# Antibody substitutions against a bacterial GYD family protein

The target was a bacterial GYD family protein. Its binding site was a largely helical surface mixing charged, polar and hydrophobic side chains, with a few strand residues.

Target sequence: MFRYLTLIQFTDQGARNVDNSLQRASDFGKSVSDAGGKLVSQVWTVGQYDGCVVFETPDEATGSALLVKLAKDGNVRTQTMRCYDNEEFADILKVVS

Starting antibody Fv: VH: QVQLVQSGAEVKKPGASVKVSCKASGYTLDWYLFHWVRQAPGQGLEWMGRIIVDLNLTKYAPRLQDRVTMTRDTSTSTVYMELSSLRSEDTAVYYCAREDYDYDDKGNYWGQGTTVTVSS VL: DVVMTQSPLSLPVTLGQPASISCKSSQSLLFNGIFTFLNWFQQRPGQSPRRLIYELSKRDSGVPDRFSGSGSGTDFTLKISRVEAEDVGVYYCMQSDHPIRTFGQGTRLEIK

Co-folded model of the target and the binder:
């Protein structure tokens, strides 16, 4: 499974339609699950960002498709980081050593 | 307006296969789940499986997974369900249905149903 | 599989009176502590099924407000505040919490 951390900001449209934010989060979480992934964490935040999700997918193409779908309606912009656990990062270090 | 139009009724013998089509009218570029649900005469609804069209990703009911295959043809906006090794208990009306994740497009989209009769 | 159990299986109702249909799941339908993916469908005689309620209590477009869904955990209820002649049919709960969907057995609503 490929794990992603995604920071979310509302667009102007998303902020005006913030009442739909719970439904949008519900739809995203379900789409991750149906795609064979796992929604690990989902929160709303205060500050520079308006939300954060951590999710996993079976491959990178699925992760990218979910993120494109999330952004498609113009309610959010996303910034996504690929996550590595301790074992995965140890393997990365072997490549560079 | 989205409509789902299914292929016509089929009569099959035990041991044969059937392939039912479901054509979506309108624009279907997006991430949609297409479900197949069947209903034997006088019985309730049985979920058979679904396909995520954009990913070509299927999930089947465990009871049917050895006999069912779901596919799609994006060029014709059509999804297919094929059930093999037919038995008399497979006699049913077979429905396709579209599930949407978009808030503004949470419509109820079901095909008209396709009657499949399995008899010797 | 998540087993969905409906009661009653047959529900005769007088026109204009309320109706209530129960659905129980074999496990919680609460997704990530926040969402409840429980749906209600109506199938009128001779017709394809139609979704009435999604996510526990949200009505689909065009569904009259006399239909309401409620519940928590594993116990769910569909209510019709005043039954009309057009409400005759079979009602199914369905869980979409798990990628493998499952329906209840159905409740046949009839006007007596």
């Amino acid at each position: 499974m490929f794990r992603y951390l995604t920071l979310i900001q509302f667009t102007d449209q998303g902020a005006r339609n913030v009442d739909n934010s719970l439904q949008r989060a519900s739809d995203f979480g379900k789409s991750v699950s149906d795609a064979g992934g796992k929604l690990v964490s989902q929160v709303w935040t205060v500050g520079q960002y308006d939300g954060c999700v951590v999710f996993e997918t079976p491959d990178e193409a699925t992760g990218s498709a979910l993120l494109v779908k999330l952004a498609k309606d113009g309610n959010v912009r996303t910034q996504t980081m690929r996550c590595y656990d301790n074992e995965e990062f140890a393997d990365i270090l072997k490549v560079v050593s | 307006q989205v409509q789902l139009v299914q292929s016509g009724a089929e009569v099959k013998k035990p041991g044969a296969s059937v392939k039912v089509s479901c054509k979506a009218s309108g624009y279907t570029l997006d991430w949609y789940l297409f479900h197949w649900v069947r209903q034997a005469p006088g019985q309730g609804l049985e979920w058979m499986g679904r396909i995520i069209v954009d990913l070509n990703l299927t999930k089947y009911a465990p009871r049917l997974q050895d006999r069912v295959t779901m596919t799609r043809d994006t060029s014709t906006s059509t999804v297919y369900m094929e059930l093999s090794s037919l038995r008399s208990e497979d006699t049913a009306v077979y429905y396709c249905a579209r599930e949407d994740y978009d808030y503004d497009d949470k419509g109820n989209y079901w095909g008209q149903g396709t009657t499949v009769t399995v008899s010797s | 599989d998540v087993v969905m159990t409906q009661s009653p299986l047959s529900l005769p109702v007088t026109l204009g009176q309320p109706a209530s249909i129960s659905c129980k799941s074999s496990q919680s339908l609460l997704f990530n502590g926040i969402f409840t993916f429980l749906n209600w469908f109506q199938q009128r005689p001779g017709q394809s099924p139609r979704r009435l309620i999604y996510e526990l209590s949200k009505r689909d477009s065009g569904v009259p407000d006399r239909f309401s869904g409620s519940g928590s955990g594993t116990d769910f209820t569909l209510k019709i505040s005043r039954v009309e002649a057009e409400d005759v049919g079979v009602y199914y709960c369905m869980q979409s919490d798990h990628p493998i969907r499952t329906f209840g057995q159905g409740t046949r609503l009839e006007i007596k």

All structures and binding outcomes described here were computed rather than measured. Antibody residues carry H: (heavy chain) or L: (light chain), and unprefixed residues belong to the target. Numbering is sequential along each chain. Each variant was built on and compared with the reference, the best design up to that point.

## H:p.Tyr103Arg

H:Tyr103, in CDR-H3, lay against Asn20 and Gln23. With arginine there, the variant ranked about level with the starting design and was not kept. Arginine only grazed Asp27, and the salt bridge from H:Asp102 to Lys69 disappeared. The contacts did not explain why these losses were tolerated.

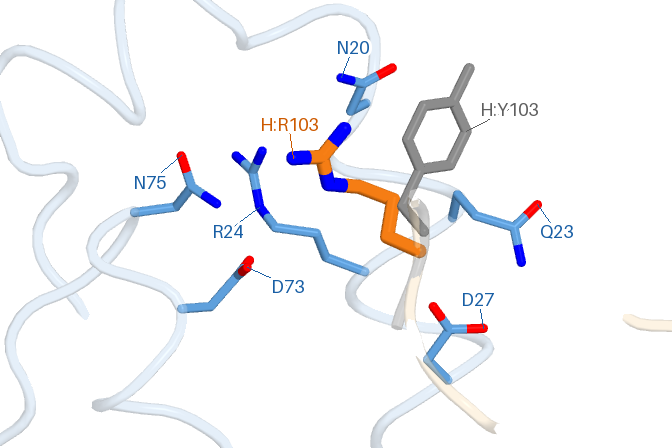
H:p.Tyr103Arg near Asn20, Gln23 and Asp27, with the old side chain gray, the new one orange and target residues blue. These views use one predicted model apiece and draw its polar contacts as dashes; only those that persist from model to model count as bonds in the text.

## L:p.Phe37Tyr

In CDR-L1, L:Phe37 rested on Lys30. Tyrosine was predicted to boost binding greatly, and this variant became the reference. The ring stayed on Lys30 and the residue gained a hydrogen bond to Ser26, while L:Ile34 picked up Leu22. The added hydroxyl probably reached a polar partner without sacrificing packing.

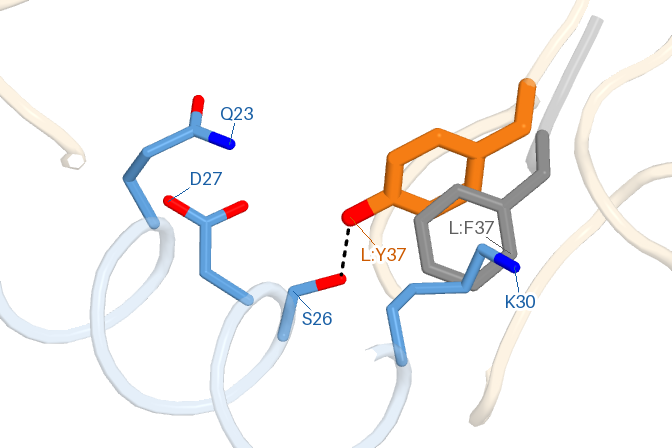
L:p.Phe37Tyr beside Ser26, Asp27 and Lys30.

## L:p.Ser96Asp

L:Ser96, in CDR-L3, hydrogen-bonded to Lys30 through its own backbone. Aspartate was predicted to be harmless but no help, and was not adopted. It preserved that bond and added a salt bridge to Lys30, whose benefit may have been offset by the cost of stripping water from the carboxylate.

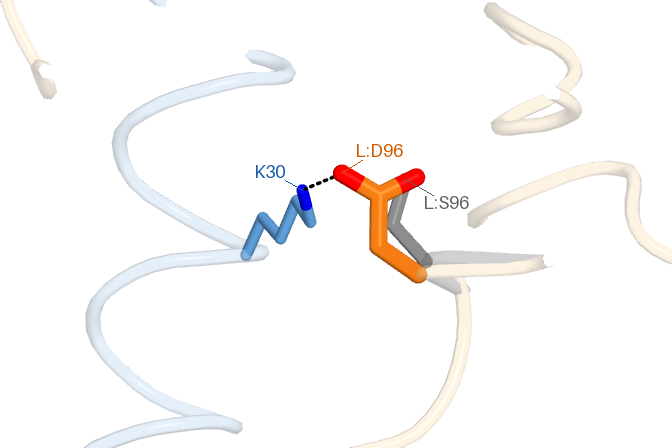
L:p.Ser96Asp next to Lys30.

## H:p.Tyr103Thr and L:p.Pro99Asn

In the reference, H:Tyr103 contacted Asn20, Gln23 and Arg24 and hydrogen-bonded to Asn75, while L:Pro99 in CDR-L3 touched Asp34. The variant ranked lower and was dropped. Threonine retained Gln23 and Arg24 and hydrogen-bonded to Asp27, and asparagine bonded to the Ser33 backbone. Packing lost elsewhere, on Lys30, Asp34 and Leu39, may have outweighed these bonds, though neither substitution could be blamed individually.

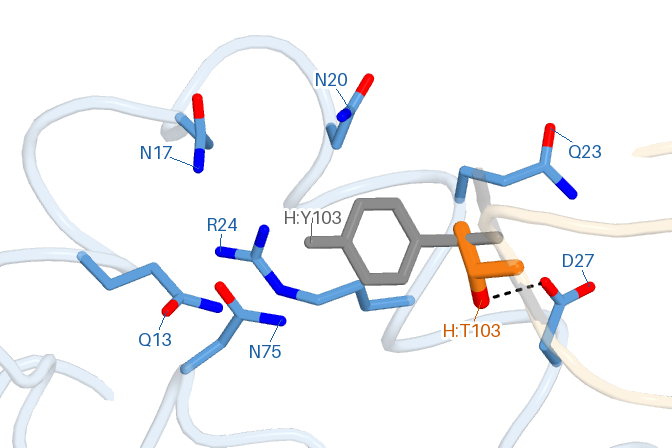
H:p.Tyr103Thr among Asn20, Gln23, Arg24, Asp27 and Asn75.

## H:p.Leu33Ile and L:p.Ser96Lys

H:Leu33, in CDR-H1, sat against Asp34, and the L:Ser96 backbone bonded to Lys30. The modelled interface deteriorated, so the reference stood. The backbone bond survived, but isoleucine hardly reached Asp34, and other residues lost packing on Lys30 and Leu39. Either the altered branching or the extra positive charge near Lys30 could have been responsible.

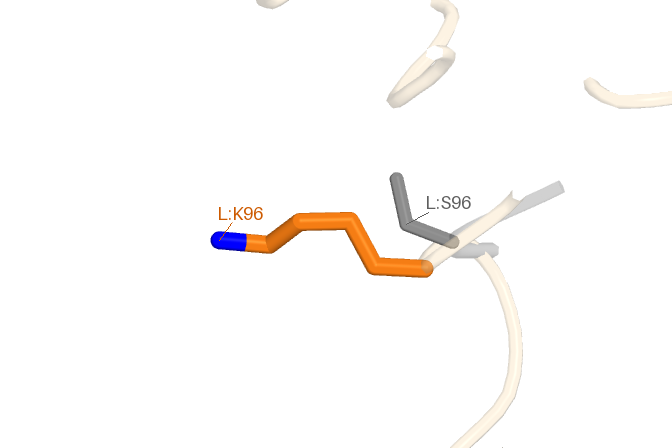
L:p.Ser96Lys, with no target residue near enough to be drawn.

## L:p.Tyr37Thr and L:p.Arg101Gln

L:Tyr37 engaged Ser26 and Lys30, while L:Arg101 in CDR-L3 formed a salt bridge with Asp34, close to the like-charged Lys30. The pair was predicted to diminish binding sharply and was discarded. The complex could not be modelled reliably, leaving the new contacts unknown. Removing two polar anchors together was a plausible cause.

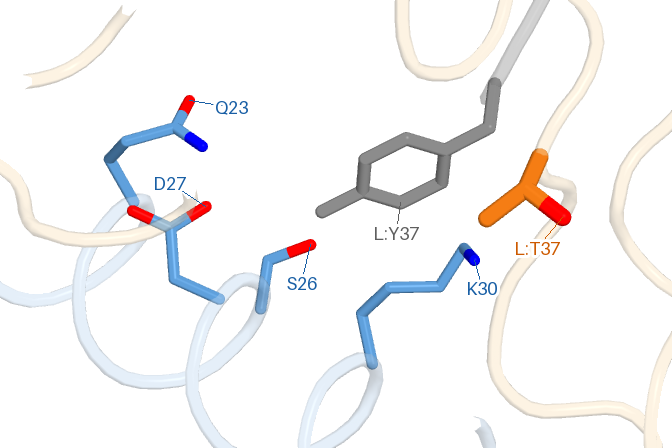
L:p.Tyr37Thr with Gln23, Ser26, Asp27 and Lys30.

## H:p.Leu33Tyr and H:p.Tyr101Ala

Both original residues touched Asp34. H:Tyr101, in CDR-H3, also hydrogen-bonded to it and lay along Lys30 and Ser31. Predicted binding was essentially unchanged, and the reference remained. Alanine merely brushed Asp27, but H:Tyr33 now hydrogen-bonded to Asp34, so one tyrosine may have compensated for the other.

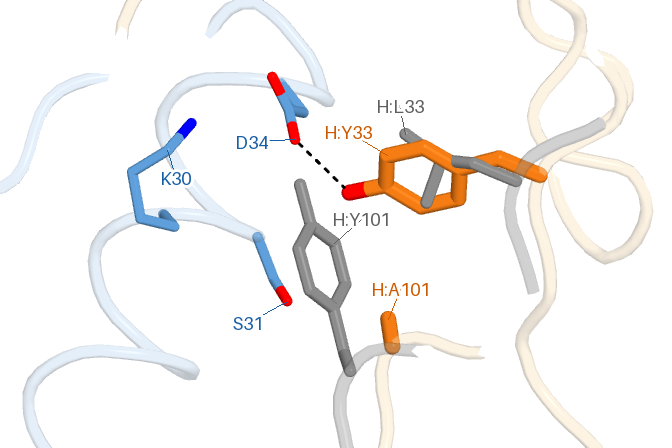
H:p.Tyr101Ala and H:p.Leu33Tyr around Lys30, Ser31 and Asp34.

## H:p.Leu29Ser and H:p.Leu57Val

H:Leu29 in CDR-H1 had no lasting target contact, whereas H:Leu57 in CDR-H2 met Ala35. The variant ranked alongside the reference and was set aside. Serine likewise found no steady partner, valine skimmed Asp34 and Ala35, and H:Leu33 lost its packing on Asp34. These small contacts apparently mattered little.

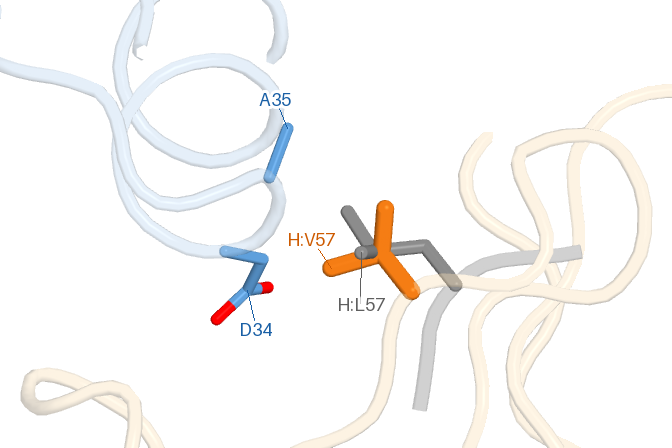
H:p.Leu57Val beside Asp34 and Ala35.

## H:p.Tyr101Asn and L:p.Ser96Phe

H:Tyr101 spanned Lys30, Ser31 and Asp34, and L:Ser96 made its backbone bond to Lys30. The substitutions were expected neither to help nor to hurt, and were not retained. Asparagine hydrogen-bonded to Ser31 and, through its backbone, to Lys69. Phenylalanine kept the backbone bond and leaned on Lys30, while H:Tyr103 shifted from Asn20 and Gln23 to Asp27 and Asp73. Gains and losses seemed to cancel.

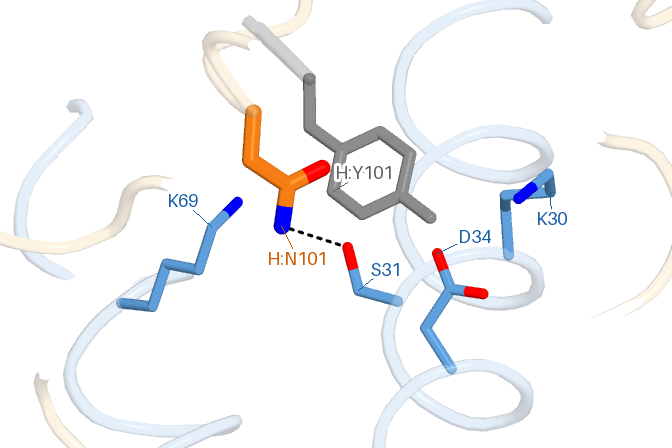
H:p.Tyr101Asn among Lys30, Ser31, Asp34 and Lys69.

## H:p.Leu33Arg and H:p.Tyr103Glu

H:Leu33 contacted Asp34, and H:Tyr103 covered Asn20, Gln23, Arg24 and Asn75. This combination was predicted to be harmful and was rejected. Arginine formed a salt bridge with Asp34, and glutamate formed one with Arg24 plus a hydrogen bond to Asn20. However, packing on Lys30, Ala35 and Thr62 was lost elsewhere. Surface salt bridges compete with water and perhaps could not repay that loss.

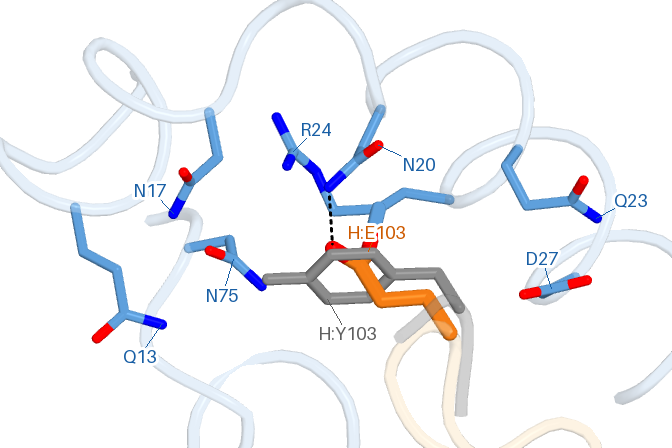
H:p.Tyr103Glu near Asn20, Gln23, Arg24 and Asn75.

## H:p.Leu57Val and L:p.Ile34Leu

H:Leu57 touched Ala35, and L:Ile34 in CDR-L1 touched Leu22. The modelled interface improved, and both substitutions entered the reference. Valine made only glancing contact with Asp34 and Ala35, while L:Leu34 settled against Ala25 and Ser26. Valine's earlier appearance in a neutral pair suggested that leucine's fit on the helix mattered, but leucine was never tested alone.

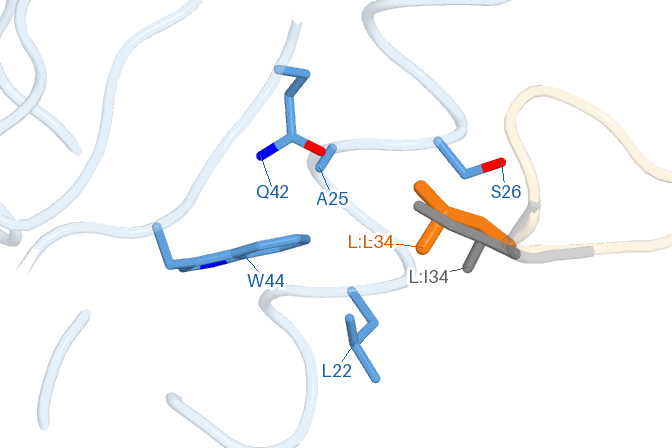
L:p.Ile34Leu with Leu22, Ala25, Ser26 and Trp44.

## L:p.Tyr37Thr

L:Tyr37 now hydrogen-bonded to both Ser26 and Asp27 while resting on Lys30. Threonine alone ranked far lower, so tyrosine stayed. Threonine still touched Lys30 but made neither bond, and the L:Ser96 bond to Lys30 and the L:Phe31 contact with Leu39 also vanished. Its hydroxyl probably sat on too short a side chain to reach tyrosine's partners.

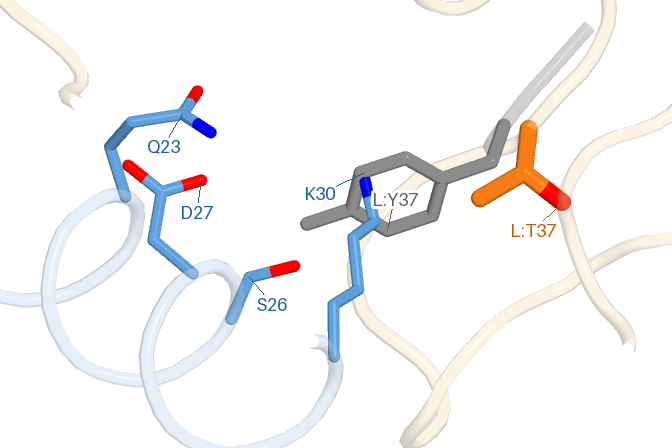
L:p.Tyr37Thr beside Ser26, Asp27 and Lys30.

## H:p.Tyr101Lys and L:p.Phe35Ile

H:Tyr101 contacted Ser31 and bonded to Asp34, while L:Phe35 in CDR-L1 covered Leu22, Gln23 and Ser26. The ranking scarcely moved, and the pair was not carried forward. Lysine lay against Lys69 instead, and isoleucine retained only Ser26. Neither ring appeared essential, although opposing effects could have been hidden.

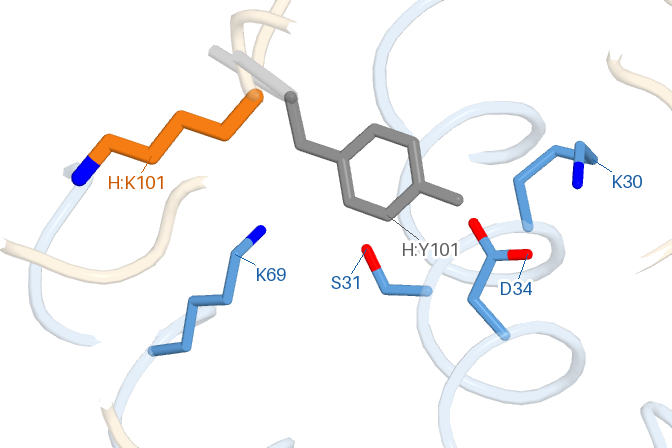
H:p.Tyr101Lys near Ser31, Asp34 and Lys69.

## L:p.Phe31Trp and L:p.Pro99Tyr

L:Phe31, in CDR-L1, fitted against Gly29, Lys30 and Leu39, and L:Pro99 lightly touched Ser33 and Asp34. Together the substitutions were expected to hurt severely, and neither was kept. Tryptophan contacted Ser26, Gly29, Lys30 and Ser33 but not Leu39, which L:Asn32 also released. Tyrosine added no firm contact. The extra bulk may have displaced the loops, since the L:Asn32 contact had also been lost in neutral variants and could hardly explain the drop.

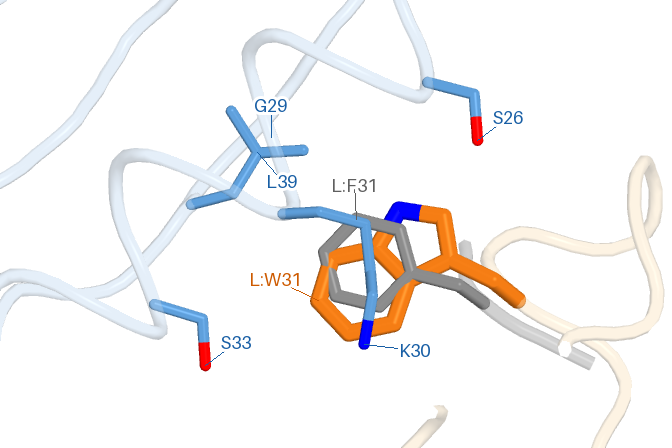
L:p.Phe31Trp among Ser26, Gly29, Lys30, Ser33 and Leu39.

## H:p.Asp105Asn and L:p.Phe35Ile

H:Asp105, in CDR-H3, had no stable target partner, and L:Phe35 lay across Leu22, Gln23 and Ser26. The pair was predicted to be helpful and became the reference. Asparagine also lacked a steady contact, isoleucine met Gln23 and Ser26, and L:Leu34 gained Leu22. A smaller neighbour may have let that leucine settle, or removing a charge may have acted indirectly. The two effects were not separated.

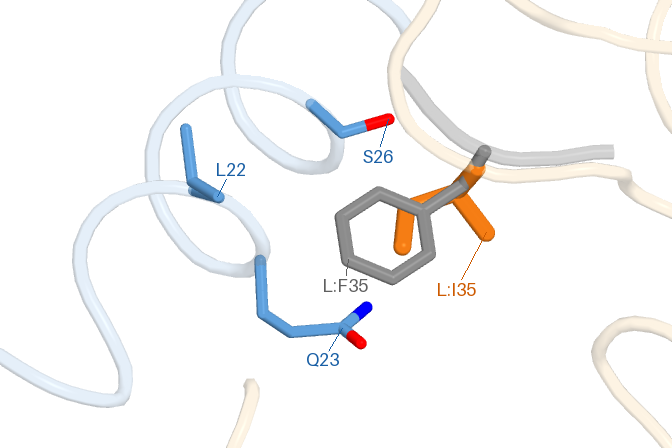
L:p.Phe35Ile beside Leu22, Gln23 and Ser26.

## The resulting design and the target's preferences

The best design combined L:p.Phe37Tyr, H:p.Leu57Val, L:p.Ile34Leu, H:p.Asp105Asn and L:p.Phe35Ile. It ranked far higher than the start, with a confidently predicted interface.

Final sequence: VH: QVQLVQSGAEVKKPGASVKVSCKASGYTLDWYLFHWVRQAPGQGLEWMGRIIVDLNVTKYAPRLQDRVTMTRDTSTSTVYMELSSLRSEDTAVYYCAREDYDYDNKGNYWGQGTTVTVSS VL: DVVMTQSPLSLPVTLGQPASISCKSSQSLLFNGLITYLNWFQQRPGQSPRRLIYELSKRDSGVPDRFSGSGSGTDFTLKISRVEAEDVGVYYCMQSDHPIRTFGQGTRLEIK

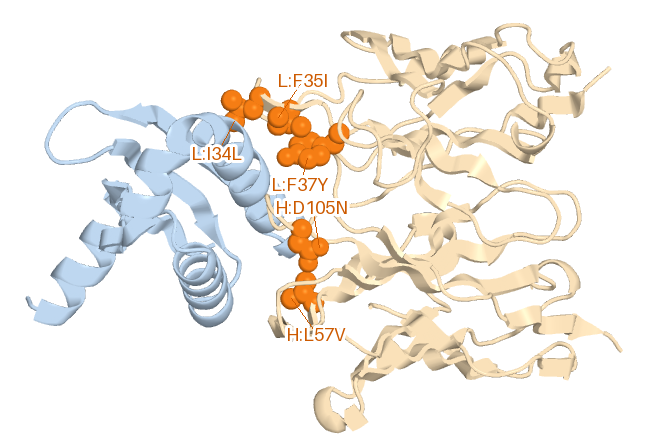
The whole final complex, with the target pale blue, the antibody pale orange and side chains that differ from the start as orange spheres.

The predictions most clearly favored L:Tyr37, whose ring lay on Lys30 and whose hydroxyl could reach Ser26 and Asp27. Around it they favored hydrophobic packing, with L:Phe31 over Gly29, L:Leu34 against Leu22, Ala25 and Trp44, and L:Ile35 by Gln23 and Ser26.

The modelled interface also retained salt bridges from L:Arg101 to Asp34, H:Lys106 to Asp27, H:Asp102 to Lys69 and H:Asp30 to Lys72, along with H:Trp31 on Ala65, Leu66 and Lys69. None of these was tested individually. H:Tyr101 was replaceable in several pairs, and the backbone bond at L:Ser96 survived every side chain tried there.

The predictions argued against shortening L:Tyr37, enlarging L:Phe31 and L:Pro99 together, or expecting new salt bridges to make up for lost packing. They favored adding a well-placed hydrogen bond while keeping the existing fit.